A nanobody against a bacterial DUF6953 family protein

A surface that sets greasy side chains beside charged ones poses two problems at once. A binder must fit the nonpolar part closely enough to displace water, while leaving nearby charges either solvated or suitably paired. The site on this bacterial DUF6953 family protein was such a surface, with aromatic and aliphatic residues on helices and strands lying next to glutamates and arginines.

Target sequence: MTTAAVAEWMLAQVRERGMLEQEVAVYAIFRQFGAEFTYTNENGSPAIARPVLNAFKRLSGDEVVWSRADRSWRLREHYDRVGRQQE

Starting nanobody sequence: QVQLQESGGGLVQAGGSLKLSCTASGLTDFTILLGWFRQIARKKREFVASISGLGGKTNYLDSVKGRFIISRDDAKNTLYLQMNSLKPEDTAVYYCAAGTSSLNRRLEERYDYWGQGTQVTVSS

Computed backbone of the complex, before any changes:
């Protein structure tokens, strides 16, 4: 399943690099997997397709959090609040 | 291996225009940030402009806003800087640079790869 493959790739990047910036992820997904996994949002910026984000959320569970300040996914730390979104 | 090469520098009169190019090779799917820095004689290298990957989000040094236009052509792996309304204070060696994060994009520490520089001289 192609969306699952993109989600698995995203999790691998967070694990390998410690952090995955959203802007980096969109760029790499477009180049490696193709335009069908991205879209252009209302302000003209590229974004990751929602099916991929949903698959990534299910796959990564509690292991990964979203940092608003860094606009990035990273591994959960023991001091993080409950839930996916931090700061 | 990532290699960056600037071109298009030279001597120009104040009020004139010049277009710099930077040809890149060896960039990866993670090299989302391209930028221009300049070094004015006896000063630290300073940020001029940056452009991110897909979507092309730009950022400029305040003193060049409205005069300089950064662009990239991913098919040709080339970064450009169109410099208009040039002033003597724009005289510097201009460097292109590339990085893998767009956070703190004004800081030279975020750029892992650098060209050799091209001289721009603006006469009064």
């Amino acid at each position: 399943m192609t969306t699952a493959a993109v989600a698995e790739w995203m999790l691998a990047q967070v694990r390998e690099r410690g952090m995955l910036e959203q802007e980096v992820a969109v760029y790499a997904i477009f180049r490696q997997f193709g335009a069908e996994f991205t879209y252009t949002n209302e302000n003209g910026s590229p974004a990751i397709a929602r099916p991929v984000l949903n698959a990534f959320k299910r796959l990564s569970g509690d292991e990964v959090v979203w940092s608003r300040a860094d606009r990035s996914w990273r591994l959960r730390e023991h001091y993080d609040r409950v839930g996916r979104q931090q700061e | 291996q990532v290699q960056l090469q600037e071109s298009g520098g030279g001597l120009v009169q104040a009020g004139g225009s010049l277009k710099l190019s930077c040809t890149a090779s060896g960039l990866t799917d993670f090299t989302i940030l391209l930028g221009w820095f300049r070094q004015i004689a006896r000063k630290k290298r300073e940020f001029v402009a940056s452009i991110s990957g897909l979507g092309g989000k730009t950022n400029y040094l305040d003193s060049v806003k409205g005069r300089f236009i950064i662009s990239r052509d991913d098919a040709k792996n080339t970064l450009y800087l169109q410099m208009n309304s040039l002033k003597p204070e724009d005289t510097a060696v201009y460097y292109c640079a590339a990085g893998t994060s767009s956070l703190n994009r004004r800081l030279e520490e975020r750029y892992d790869y650098w060209g050799q520089g091209t001289q721009v001289t603006v006469s009064s």

Residues are numbered sequentially along each chain, not by an antibody scheme. All structures and binding outcomes here were predicted, and none was measured.

In the starting model, the binder's CDR1 laid D29, F30 and I32 against the target's helical surface. In CDR2, L54 met the target's V26, F30 and P46, while CDR3 hydrogen-bonded to its E21 and E23. Each trial edited the best design so far and was compared with it. Edits always refer to the binder.

Trial 1 made L54M in CDR2, and predicted binding stayed about the same. Methionine kept leucine's contacts with the target's V26, F30 and P46 and added Y27. The extra contact brought no evident benefit, and leucine stayed.

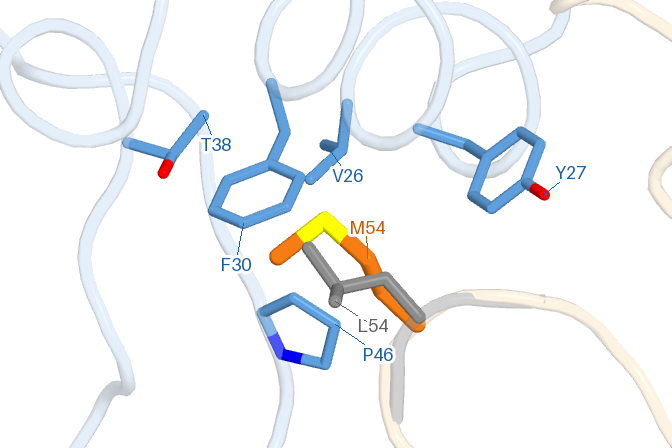
L54M is shown near target V26, Y27, F30, T38 and P46, with the old side chain gray, the new one orange and target residues blue. The close-ups each come from a single predicted structure, whose polar contacts are dashed; the text counts only contacts that most of the models share.

Trial 2 combined D29S in CDR1 with S102Y in CDR3, and the variant was predicted to bind worse. D29 had formed a salt bridge with the target's R31, and S102 had hydrogen-bonded to E21 and E23. The variant could not be placed reliably, so lost charge and added bulk were both possible causes. It was dropped.

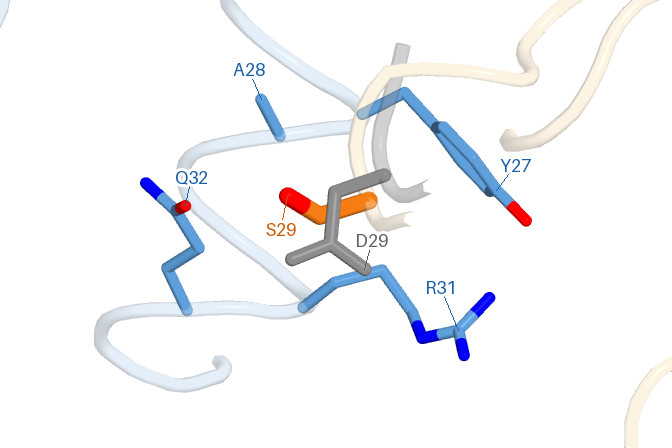
D29S is shown with target Y27, A28, R31 and Q32.

In trial 3, I32L in CDR1 and S102D in CDR3 gave worse predicted binding and were discarded. I32 had rested on the target's E23, V24 and Y27. No dependable pose emerged, but an aspartate beside two target glutamates would plausibly be repelled, and leucine's different branching may also have mattered.

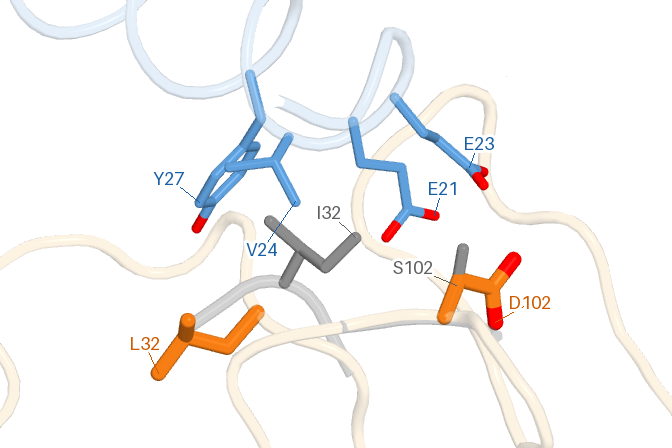
I32L/S102D is laid onto the earlier design's pose, with target E21, E23, V24 and Y27.

Trial 4, L54V/T100D/L103W, was predicted to bind worse and was not kept. It shortened the CDR2 leucine, put a charge where CDR3 had grazed the target's V24, and enlarged the residue lying on E21. With the binding geometry uncertain, no one edit could be blamed.

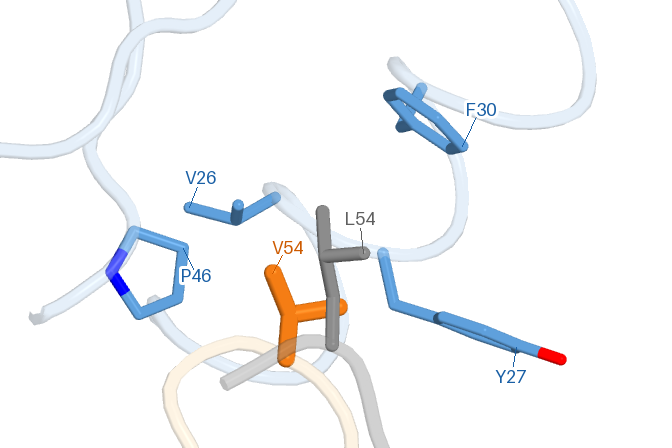
L54V is shown with target V26, Y27, F30 and P46.

Trial 5 introduced K57R in CDR2, with essentially no change in predicted binding. Lysine had made no lasting contact, whereas arginine formed a salt bridge with the target's E23. Such a pair may barely repay the cost of shedding water and fixing a long side chain. Lysine was retained.

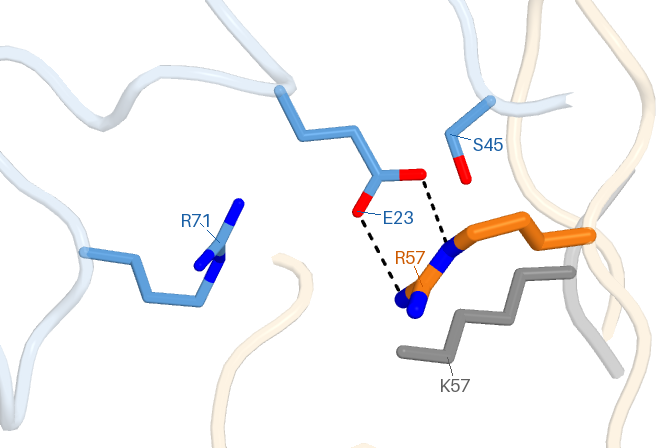
K57R is shown with target E23, S45 and R71.

Trial 6 paired T31M in CDR1 with G53M in CDR2, and this design was predicted to bind better. Position 31 only brushed the target's Y27 before and after, but M53 lay against that ring, which glycine had scarcely reached. The new packing was the likelier cause, although the edits were not separated. Both entered the best design so far.

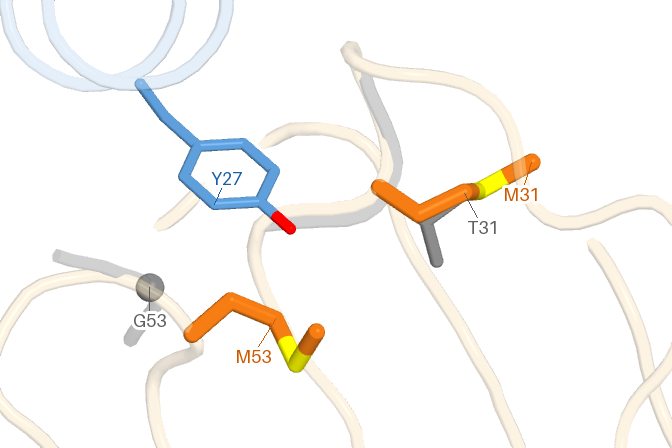
G53M and T31M are shown with target Y27.

With S101G/L103I/R105T in CDR3, trial 7 was predicted to bind far worse. S101 had hydrogen-bonded to the target's E21, L103 had lain against E21 and D70, and R105 had just touched E23. Removing a hydroxyl and a positive charge near these acids may have hurt, but the model offered no trustworthy pose. The edits were dropped.

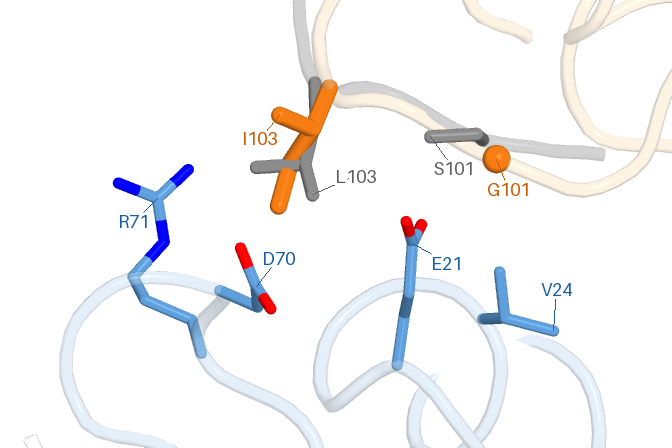
L103I and S101G are shown with target E21, V24, D70 and R71.

Trial 8 returned to L54M, and the design was predicted to bind far better. In this background leucine touched the target's E23, V26, Y27 and P46. Methionine gave up E23 and reached the target's F30 and T38. Since the same edit had been neutral in trial 1, its flexible chain probably fitted best beside the new M53. M54 was carried forward.

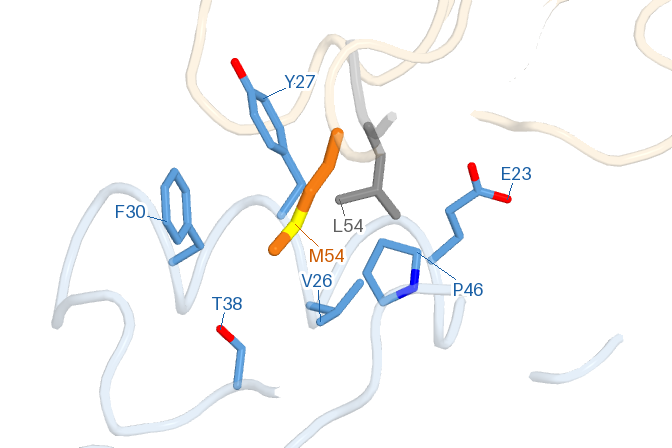
L54M is shown with target E23, V26, Y27, F30, T38 and P46.

Trial 9, M31T/S102A/L103R, was predicted to bind better and became the best design so far. The restored T31 in CDR1 still only grazed the target's Y27. In CDR3, A102 kept the backbone hydrogen bond to E21 and traded serine's other hydrogen bonds for packing on E23. R103 kept leucine's contacts and added a salt bridge with D70. This trial alone could not apportion the gain.

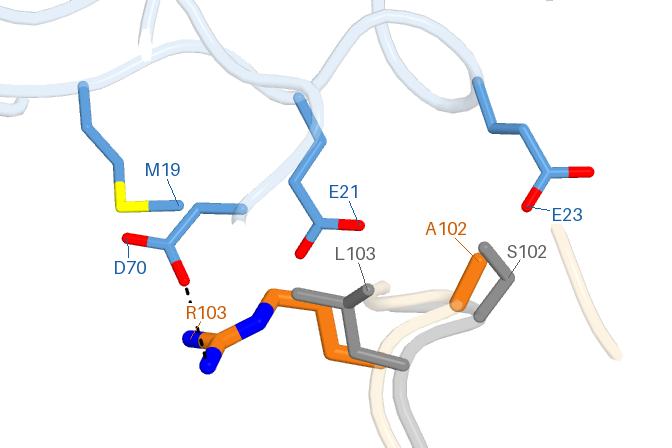
L103R and S102A are shown with target M19, E21, E23 and D70.

In trial 10, the CDR1 edit F30I led to far worse predicted binding and was rejected. The binder's phenylalanine had nestled among the target's W9, R17, V24 and A28, and with isoleucine no convincing complex formed. A smaller, branched side chain apparently could not replace the broad, flat ring.

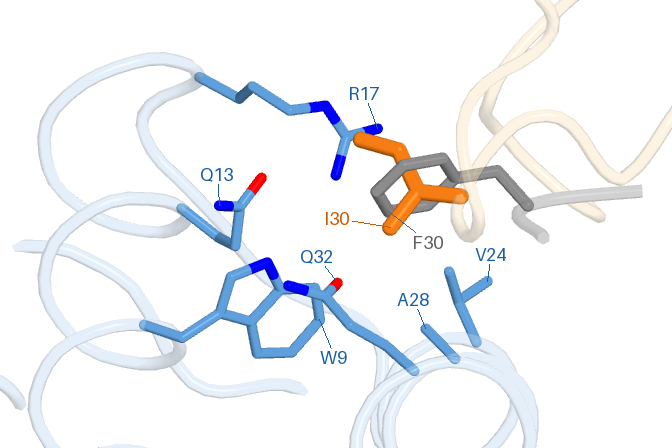
Binder edit F30I is shown with target W9, Q13, R17, V24, A28 and Q32.

Trial 11 reversed a CDR3 charge with R103D, and the variant was predicted to bind far worse. Aspartate gained a backbone hydrogen bond to the target's E21, but lost the packing and the D70 salt bridge, and brought its negative charge close to E21. Repulsion probably contributed. Arginine stayed.

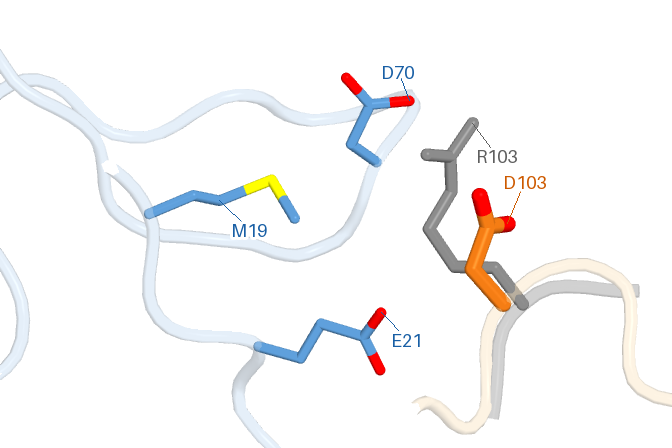
R103D is shown with target M19, E21 and D70.

Trial 12 made I32P/M53L/M54F across CDR1 and CDR2, and predicted binding was far worse. All three original residues had touched the target's Y27. Proline constrains the backbone, and leucine and phenylalanine are less pliable than methionine, so any of them might have spoiled the fit. No reliable pose settled the matter, and none was kept.

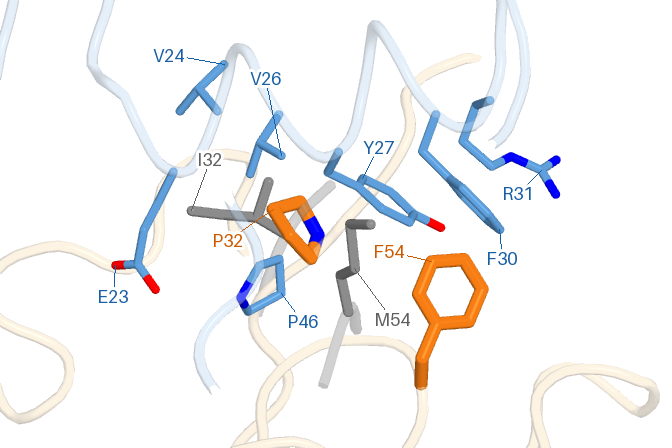
M54F and I32P are laid onto the earlier design's pose, with target E23, V24, V26, Y27, F30, R31 and P46.

Trial 13, R103L in CDR3, was predicted to bind about as well as the best design so far, which stood. Leucine still lay on the target's E21 and D70, though the salt bridge and M54's contact with T38 disappeared. Neither therefore seemed essential, and the gain in trial 9 more likely came from S102A, M31T or both.

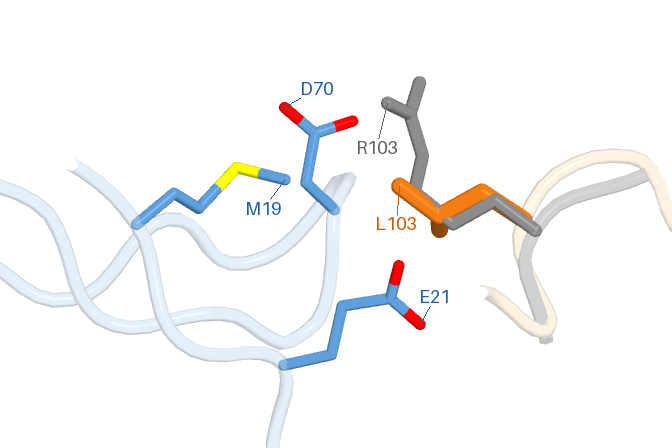
R103L is shown with target M19, E21 and D70.

In trial 14, S101T in CDR3 left predicted binding much the same. Threonine's hydroxyl group could stand in for serine's, and the hydrogen bond to the target's E21 persisted. CDR1 lost contacts with the target's A28 and R17 at no apparent cost. Serine was kept.

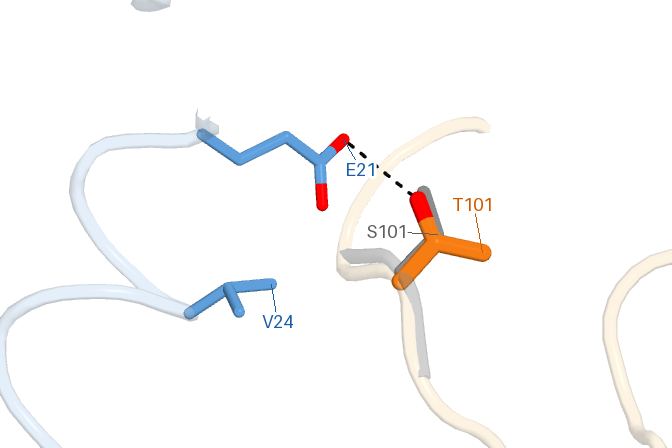
S101T is shown with target E21 and V24.

Trial 15, T28S/I32F/S101Y, was predicted to bind far worse and was set aside. In CDR1, S28 and F32 both lost touch with the target's Y27, and in CDR3, Y101 lost the hydrogen bond to E21. R103 switched its salt bridge from the target's D70 to E23, while R105 lost the one it had by then formed with E23. The two larger rings may have displaced the loops.

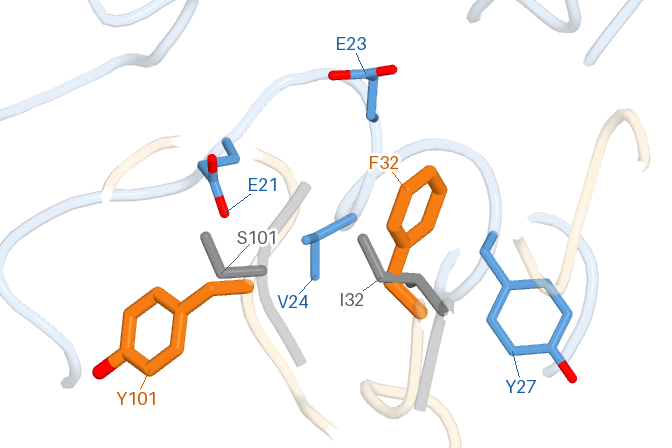
I32F and S101Y are shown with target E21, E23, V24 and Y27.

Trial 16 made M54L in CDR2, and predicted binding became far worse. Leucine still met the target's V26, Y27 and P46 but fell short of its F30 and T38. This mirrored trial 8 and suggested that, with M53 present, methionine's reach mattered. M54 stayed.

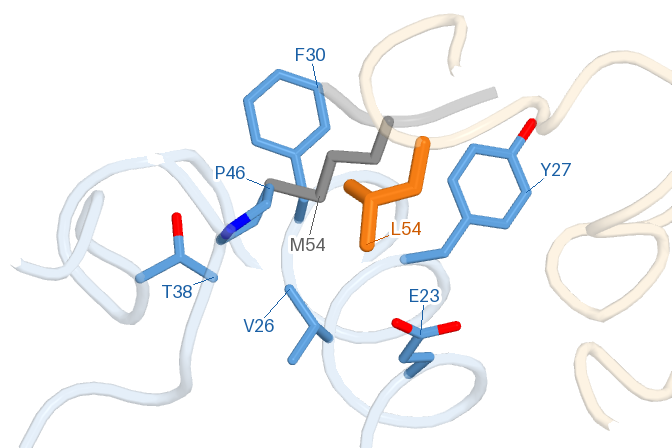
M54L is shown with target E23, V26, Y27, F30, T38 and P46.

Trial 17 joined D29E in CDR1 to A102R in CDR3, and the result was predicted to bind far worse. Glutamate kept the packing and a hydrogen bond to the target's Q32 but lost the salt bridge with R31. R102 paired with the target's E23, while the R105 bridge to E23 and the R103 bridge to D70 vanished. Either longer side chain may have disturbed the fit, and neither was adopted.

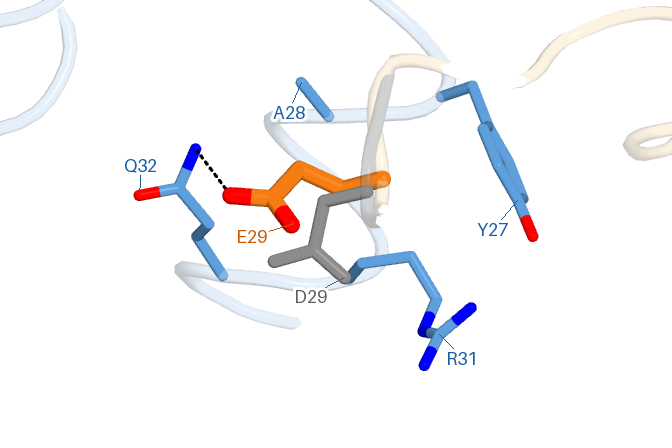
D29E is shown with target Y27, A28, R31 and Q32.

The best design overall was that of trial 9, differing from the start by G53M/L54M/S102A/L103R. It was predicted to bind far better than the starting nanobody, with a confidently modelled interface.

Final nanobody sequence: QVQLQESGGGLVQAGGSLKLSCTASGLTDFTILLGWFRQIARKKREFVASISMMGGKTNYLDSVKGRFIISRDDAKNTLYLQMNSLKPEDTAVYYCAAGTSARNRRLEERYDYWGQGTQVTVSS

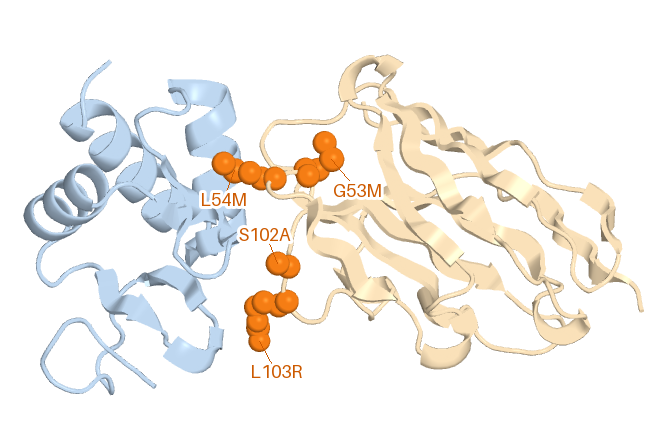
The whole final complex is shown with the target pale blue, the binder pale orange and side chains that differ from the start as orange spheres.

The predictions favored close nonpolar packing bordered by compatible polar groups. The clearest preferences were for phenylalanine at binder position 30, against the target's W9 and V24, and for methionine at 54, reaching its F30, when M53 lay on Y27. Isoleucine at 32 and aspartate at 29, the latter facing the target's R31, also seemed worth keeping, though they were only changed alongside other edits.

Near the target's E21, E23 and D70, the predictions favored a small hydroxyl side chain at binder position 101, a small residue such as alanine at 102, and arginine or leucine at 103. They argued against negative charge at 103 and, less certainly, against acidic or bulky residues at 102 and large rings at 32 or 101. An added salt bridge alone gave no clear predicted gain.